# Recognition of a Micromonospora L,D-TPase by a nanobody

The target was an L,D-TPase catalytic domain-containing protein from Micromonospora, possibly a single domain of it: MKPTKAAQLTSLPAGTAQVVIVTGEGWRTTHATLETYDRAGDHWRPALPPLPARIGADGFSDRHVEGVPTTPTGVYAIGPTVYGIAADPGVRHPYHRVAVGDWWNAEPDSPHYNSFQRSAEPLGGQSEALWREDPAYTHFAVITYNMPPTVPVPVAHAGSGIFLHQFSRTEGNPTAGCVSLSHEHLVAVLTWLDPEAAPHIVLSPAERLDRY

The starting binder was a nanobody, numbered here sequentially along its chain: QVQLVESGGGLVQAGGSLRLSCAASGRTSSINTMGWFRQAPGKEREFVAAIMFSRDRPYYADSVKGRFTISRDNAKNTVYLQMNSLKPEDTAVYYCAAHTSKRPAFFFESQYSYWGQGTQVTVSS

Structure prediction before any mutation:
Amino acid sequence: MKPTKAAQLTSLPAGTAQVVIVTGEGWRTTHATLETYDRAGDHWRPALPPLPARIGADGFSDRHVEGVPTTPTGVYAIGPTVYGIAADPGVRHPYHRVAVGDWWNAEPDSPHYNSFQRSAEPLGGQSEALWREDPAYTHFAVITYNMPPTVPVPVAHAGSGIFLHQFSRTEGNPTAGCVSLSHEHLVAVLTWLDPEAAPHIVLSPAERLDRY
Amino acid sequence: QVQLVESGGGLVQAGGSLRLSCAASGRTSSINTMGWFRQAPGKEREFVAAIMFSRDRPYYADSVKGRFTISRDNAKNTVYLQMNSLKPEDTAVYYCAAHTSKRPAFFFESQYSYWGQGTQVTVSS
Repeated sequence: MKPTKAAQLTSLPAGTAQVVIVTGEGWRTTHATLETYDRAGDHWRPALPPLPARIGADGFSDRHVEGVPTTPTGVYAIGPTVYGIAADPGVRHPYHRVAVGDWWNAEPDSPHYNSFQRSAEPLGGQSEALWREDPAYTHFAVITYNMPPTVPVPVAHAGSGIFLHQFSRTEGNPTAGCVSLSHEHLVAVLTWLDPEAAPHIVLSPAERLDRY
Repeated sequence: QVQLVESGGGLVQAGGSLRLSCAASGRTSSINTMGWFRQAPGKEREFVAAIMFSRDRPYYADSVKGRFTISRDNAKNTVYLQMNSLKPEDTAVYYCAAHTSKRPAFFFESQYSYWGQGTQVTVSS
């Protein structure tokens, strides 16, 4: 019996009872596999079958910065809010239905950098008008790269807006750094996630998973 | 305001090659990325290739990788799409597009502010 990928992890925060593991072959792949696990005693049990995923157009990076389409390697929380242009698909997290004026701030000099912000006026930098990204932002969860609780204050220019969202097309394309799934697979993952399980996500080339 | 003009489309036999050009004019200093999309009859418009100017870095859809090459002439604000080993499924109207944001979301057609009129590429079997 082969050990699960989850069984080798050593860096998960205490109390983590759900983990998502996204891996690909090498640093420059844009194709990944997303695996989900529930804690079962002192072991991890697979939850969903492995799912095909897409990641950043330049692959993984351990030195991610704003404006570069890489997926940052590391261990991050998922949440606390799930967002979407469409109605709540039955998630256990708080759900925010995206409306006109809902932004993700990507202005490095803003005190709101890398956070949700409501504004009637366009925000600076590369801020995202969340209501305009249909179908990619039909539903999405936040991966806490460069934001609390992963860091206490976002580091300017280190990158923003890393989400788990749906493919923008049926076949899937690389992302700008987010992790994407088909609509069906994304809904399955989002409805499985439980904030009481302190869910975390691990993003890594398969050959470097030993670091986490 | 930016204007984009495509050229180089036409009819070619399967296995052949074509080179598309897209010349940008107007306020071209604001352009950060130029790319190509295509739309076959009855299908959604899809990403083909893009080049980010700041990184001089090309990106390709999986379906064309290894067969198509995007390049640019910095002095002329022109991008080229060299299409080799063409297949009947490459038949489409090809659109040039320009993206002024520094966001690396160049796969998303919604990010592109400026579009050309399109040029027809037909690959016969």

## The site

The site consisted mostly of loops. In the starting complex, the binder's CDR2 met target Asp58 through Arg55, Arg57 and Tyr59. In CDR3, Arg103 paired with target Glu128 and Glu133, while Ser110 and Gln111 hydrogen-bonded to that same Glu133. Binder Pro104 and phenylalanines 106 to 108 supplied packing, and framework residues reached target His31, Arg54 and Arg169.

All structures and binding outcomes here were computed, not measured. Each variant was built on the incumbent, the best design up to then, and compared with it.

## Ser101→Thr + Arg103→Tyr + Pro104→Arg

The effect of Ser101→Thr + Arg103→Tyr + Pro104→Arg was a probable large impairment. No reliable complex emerged. Binder Ser101 had made no stable contact, but tyrosine could not reproduce Arg103's salt bridges to target Glu128 and Glu133. Arginine at 104 also brought bulk and charge to where proline had rested on target Gly67, Val68 and Pro69. Either change might have been responsible.

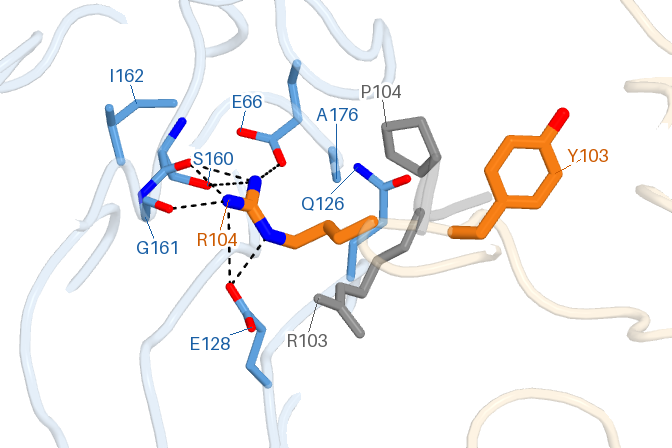
Pro104→Arg and Arg103→Tyr near target Glu66, Gln126 and Glu128, with old side chains gray, new ones orange and target residues blue. Here and below, any dashes link polar atoms that lie close in one sampled model; the text counts only contacts that most of the models share.

## Pro104→Ala + Ser110→Thr

With Pro104→Ala + Ser110→Thr, predicted binding was essentially unaffected. Alanine covered the same target stretch, Gly67 to Pro69, and threonine kept the hydroxyl bond to target Glu133. Binder Glu46 lost its salt bridge to target Arg169 at little apparent cost. The starting design remained the incumbent.

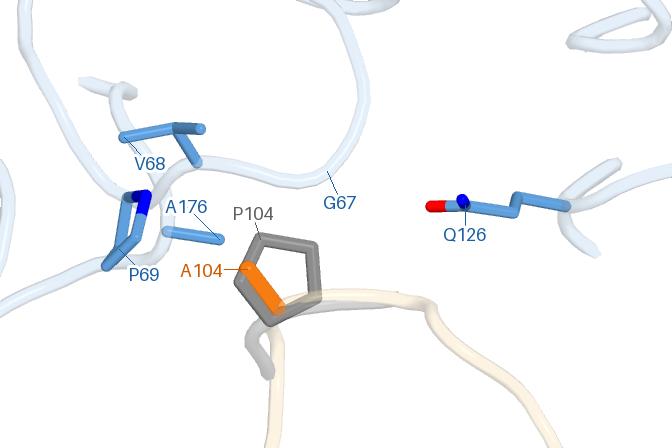
Pro104→Ala beside target Gly67, Val68 and Pro69.

## Ala105→Leu

The Ala105→Leu variant was predicted to be a worse binder than the incumbent. Alanine had only grazed target Ala176, whereas leucine packed against it. The added contact did not explain the decline, and the substitution was set aside.

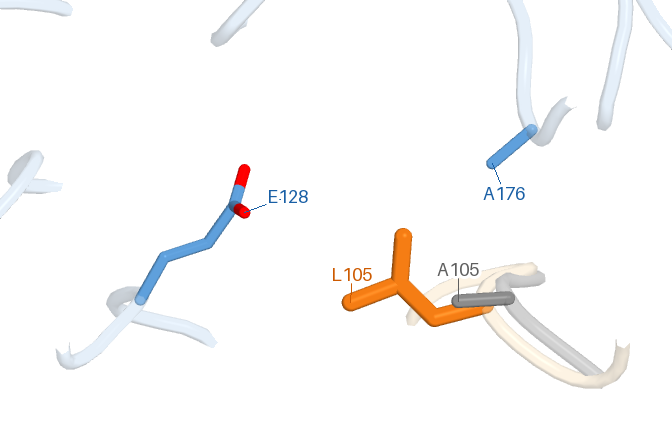
Ala105→Leu with target Glu128 and Ala176.

## Arg103→Lys + Pro104→Ser + Gln111→Met

In this binder, Arg103→Lys + Pro104→Ser + Gln111→Met sharply reduced modelled binding. The variant found no dependable placement. Lysine kept the charge but lacked the broad guanidinium group that had engaged two target glutamates. Serine put a hydroxyl against a largely nonpolar loop, and methionine could not replace glutamine's hydrogen bond to target Glu133. Their separate costs were unknown.

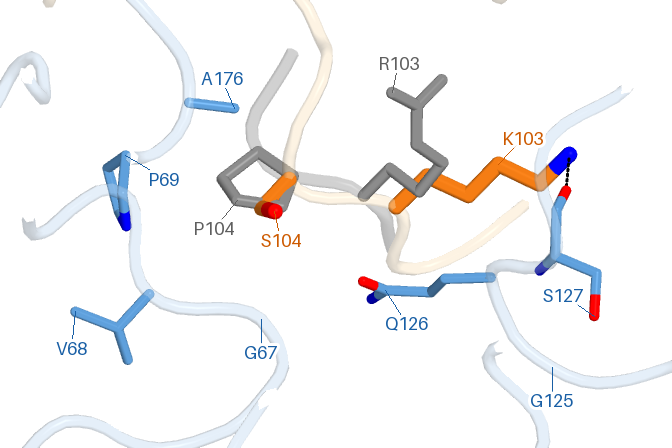
Arg103→Lys and Pro104→Ser near target Gly67, Val68, Pro69 and Gln126.

## Arg57→Lys + His99→Ser + Pro104→Ala

The predicted consequence of Arg57→Lys + His99→Ser + Pro104→Ala was that binding improved. Lys57 preserved the salt bridge to target Asp58, and neither residue at 99 held a lasting contact. Ala104 lay on target Val68 and Pro69 but no longer on Gly67. Elsewhere, binder Phe108 gained packing on target Glu133, and the framework bridge to target Arg169 lapsed. No substitution could be credited alone, and all three entered the new incumbent.

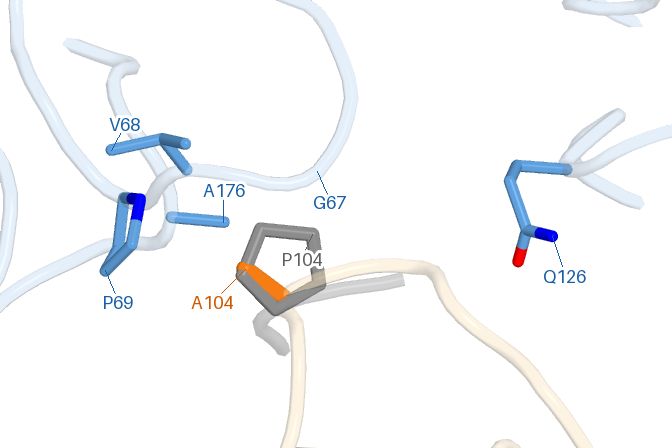
Pro104→Ala with target Gly67, Val68 and Pro69.

## Ser110→Thr

Ser110→Thr on its own was a probable wash. Threonine's hydroxyl bonded to target Glu133 as serine's had, although neighboring binder Gln111 lost its bond to that residue. The extra methyl group seemed merely tolerated, and the incumbent stood.

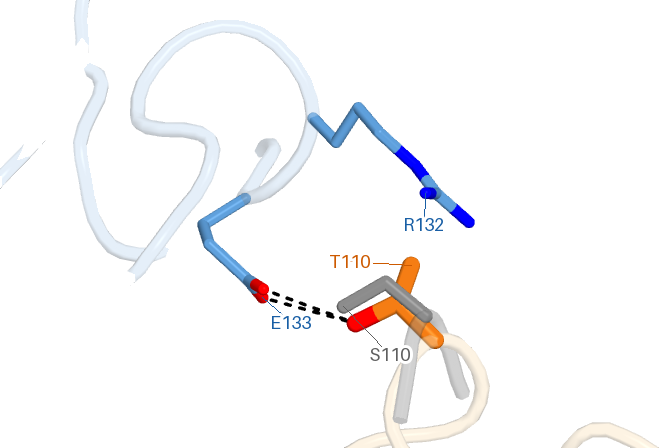
Ser110→Thr beside target Arg132 and Glu133.

## Arg55→Lys + Ala104→Leu + Phe108→His

Under Arg55→Lys + Ala104→Leu + Phe108→His, computed binding suffered badly. Lys55 lost the salt bridge to target Asp58 and only brushed Gly67 and Val68, while Leu104 packed along that loop. Phe108 had covered target Glu133, Ala136, Tyr137 and Ser168, but the smaller, more polar histidine kept only Ser168, adding a hydrogen bond there.

Binder Lys102, Phe106 and Ser110 also lost contacts, and the return of the bridge to target Arg169 evidently did not compensate. The damage could not be traced to one substitution.

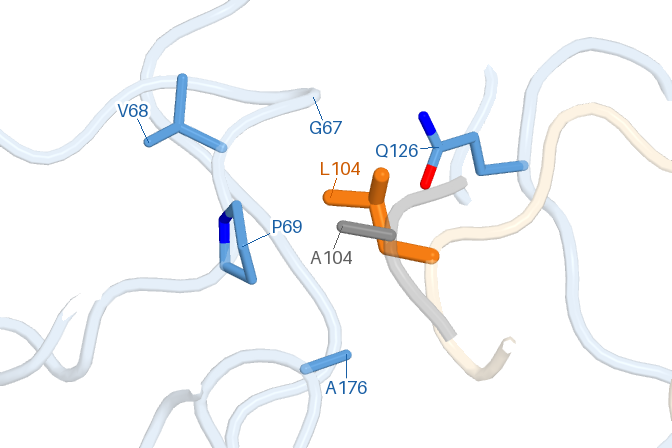
Ala104→Leu against target Gly67, Val68 and Pro69.

## Lys102→Thr

The Lys102→Thr variant was expected to bind about as well as the incumbent. Both residues packed on target Gln126 and made a backbone hydrogen bond with it, so the positive charge appeared dispensable. Threonine added another hydrogen bond, and binder Ala104 and Phe106 picked up target Gly67 and Pro69 respectively, without evident benefit. Lysine was retained.

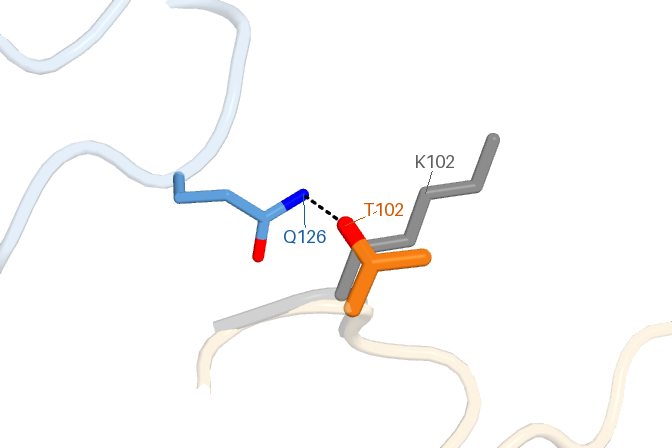
Lys102→Thr beside target Gln126.

## Phe107→Thr + Gln111→Glu

Phe107→Thr + Gln111→Glu greatly reduced predicted binding. The model gave no credible complex. The ring of binder Phe107 had spanned target Pro174, Thr175 and Ala176, a surface probably too wide for threonine. Glutamate at 111 replaced a hydrogen-bond donor with a negative charge likely to repel target Glu133. Either could have sufficed.

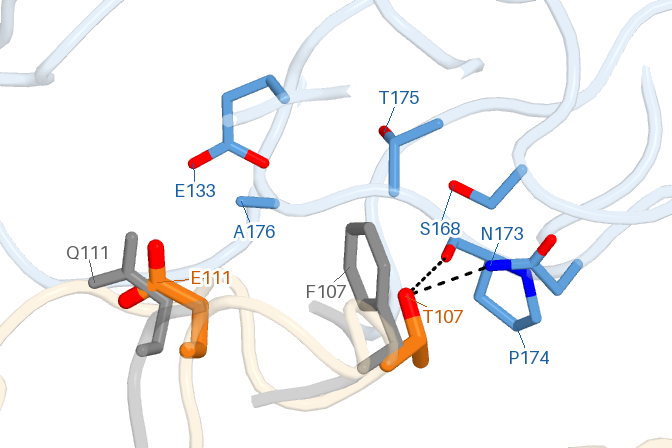
Phe107→Thr and Gln111→Glu with target Glu133, Pro174, Thr175 and Ala176.

## Arg55→Tyr

For Arg55→Tyr, the prediction was that binding worsened greatly. Tyrosine packed on target Val68 but gave up the salt bridge to Asp58, and new packing of binder Phe47 on target Asn173 did not offset this. Since lysine had also missed that bridge, the position seemed to need arginine's reach and geometry as well as its charge.

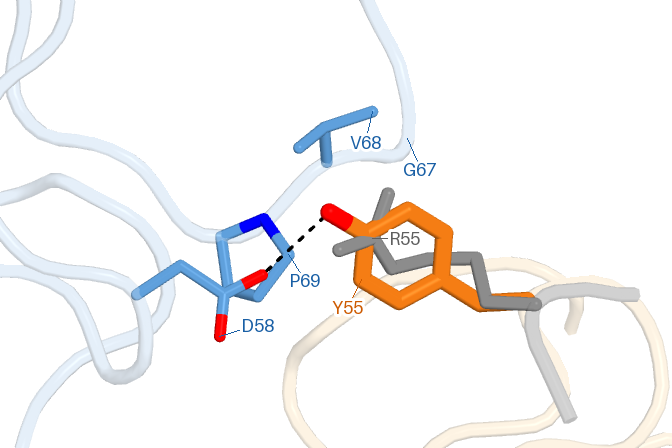
Arg55→Tyr near target Asp58 and Val68.

## Phe106→Tyr

Phe106→Tyr was a probable severe impairment. Both rings packed on target Ala57, and binder Ala104 even gained target Gly67. The added hydroxyl may have been poorly accommodated, but the contacts offered no explanation.

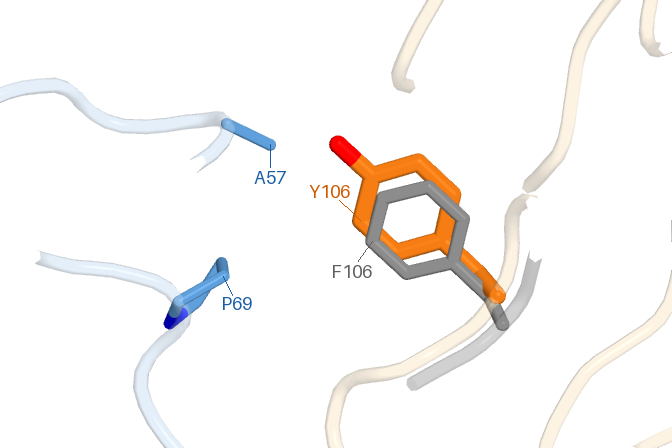
Phe106→Tyr with target Ala57 and Pro69.

## Ala105→Leu

When Ala105→Leu was made in the current incumbent, predicted binding improved. Where alanine had skimmed target Ala176, leucine packed on both Ala176 and Glu128. Binder Arg103 gained packing and a salt bridge with target Glu66, plus a hydrogen bond to the backbone of Gln126, while binder Phe106 left target Ala57.

The same substitution had been unfavorable before positions 57, 99 and 104 changed. Perhaps replacing the adjacent rigid proline had let the loop seat leucine better. This variant became the incumbent.

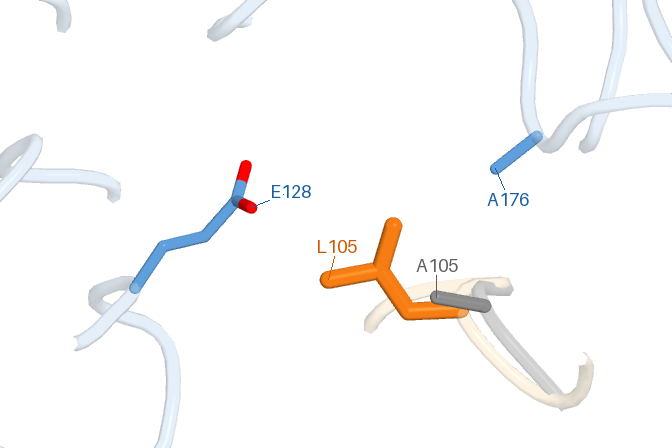
Ala105→Leu beside target Glu128 and Ala176.

## Tyr59→Phe + Leu105→Gln + Phe108→Leu

The Tyr59→Phe + Leu105→Gln + Phe108→Leu variant was modelled as a far worse binder than the incumbent. Its position on the target was unresolved. Phenylalanine at 59 lacked the hydroxyl that had bonded to target Asp58, and glutamine made the contact with target Glu128 and Ala176 more polar. Leucine at 108 offered less surface than the ring that had covered target Glu133, Ala136 and Tyr137. Any of these might have contributed.

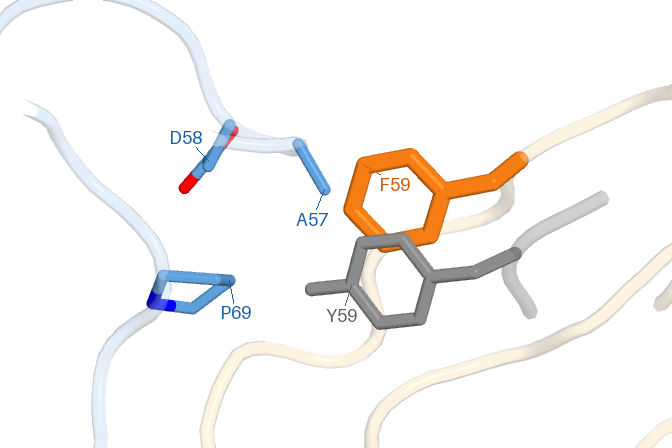
Tyr59→Phe with target Ala57, Asp58 and Pro69.

## Gln111→Ala

In this binder, Gln111→Ala cut computed binding steeply. Glutamine had hydrogen-bonded to target Glu133, whereas alanine made no sustained contact. Methionine and glutamate had also appeared here in much poorer variants, consistent with a need for a donor able to reach the carboxylate. The earlier loss of this bond under Ser110→Thr had been harmless, however, so glutamine may have supported the loop in other ways too.

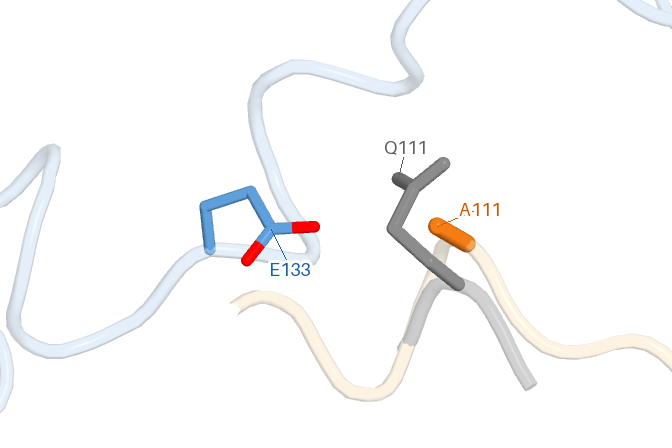
Gln111→Ala opposite target Glu133.

## Phe106→Ile + Ser110→Thr

The expected consequence of Phe106→Ile + Ser110→Thr was that binding improved. Phe106 had by then rested on target Pro69, while isoleucine made no persistent contact. Thr110 kept serine's packing on target Arg132 and hydrogen bond to Glu133, and added packing on Glu133. Binder Ala104 gained target Gly67 and Val68.

A smaller residue at 106 may have let the loop settle closer. Threonine had been neutral earlier, but in other backgrounds, so the credit could not be divided. Both substitutions were carried forward.

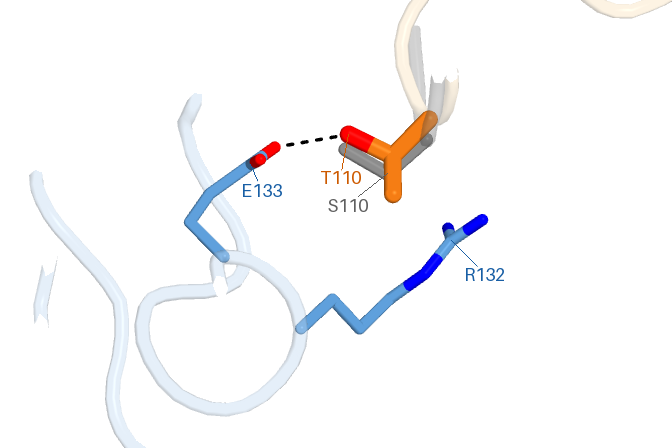
Ser110→Thr against target Arg132 and Glu133.

## Arg55→Lys + Tyr59→Phe

Arg55→Lys + Tyr59→Phe was a probable major impairment. No convincing bound arrangement was found. Binder Arg55 had formed a salt bridge with target Asp58 while packing on Val68 and Pro69, and binder Tyr59 had hydrogen-bonded to the same aspartate. Though conservative, the substitutions together probably undermined two interactions with one carboxylate.

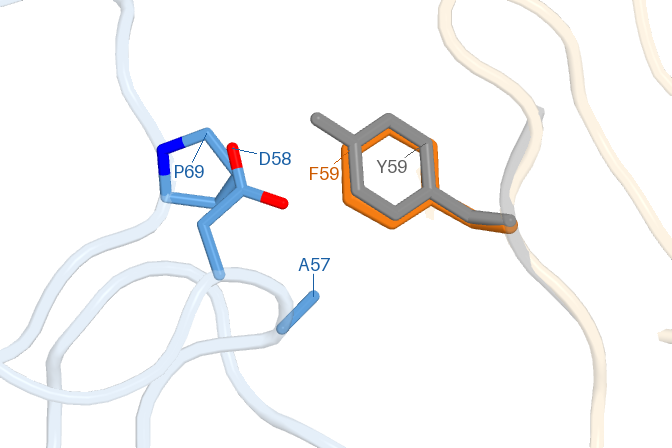
Tyr59→Phe with target Ala57, Asp58 and Pro69, the variant laid onto the earlier design's pose.

## The resulting design

The best design carried Arg57→Lys + His99→Ser + Pro104→Ala + Ala105→Leu + Phe106→Ile + Ser110→Thr. It was predicted to bind far better than the start, through a confidently modelled interface.

Its sequence was: QVQLVESGGGLVQAGGSLRLSCAASGRTSSINTMGWFRQAPGKEREFVAAIMFSRDKPYYADSVKGRFTISRDNAKNTVYLQMNSLKPEDTAVYYCAASTSKRALIFFETQYSYWGQGTQVTVSS

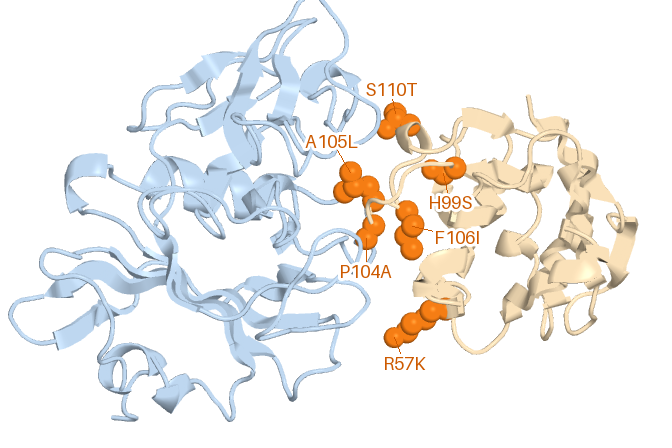
The whole final complex, with the target pale blue, the binder pale orange and side chains that differ from the start as orange spheres.

## What the target wants

The predictions favored positive charges and hydrogen-bond donors around the target's carboxylates. At target Asp58, that meant binder Arg55, a basic residue at 57 and the hydroxyl of Tyr59. At target Glu133, it meant Gln111 and a small hydroxyl side chain at 110. Binder Arg103 bridged target Glu66 and Glu128, while framework Asp62 held target His31 and Arg54.

Between these polar anchors, the models favored fitted nonpolar side chains: Ala104 on target Gly67 to Pro69, Leu105 on Glu128 and Ala176 in a suitable loop background, Phe107 over Asn173 to Thr175, and Phe108 on Glu133, Ala136 and Tyr137. Binder position 106 accepted isoleucine without needing a contact, and 102 tolerated the loss of its charge.

The clearest predicted changes to avoid were Arg55→Tyr, Phe106→Tyr and Gln111→Ala, each costly alone. Replacing binder Tyr59, Arg103, Phe107 or Phe108 was also disfavored, though only ever tested in combination.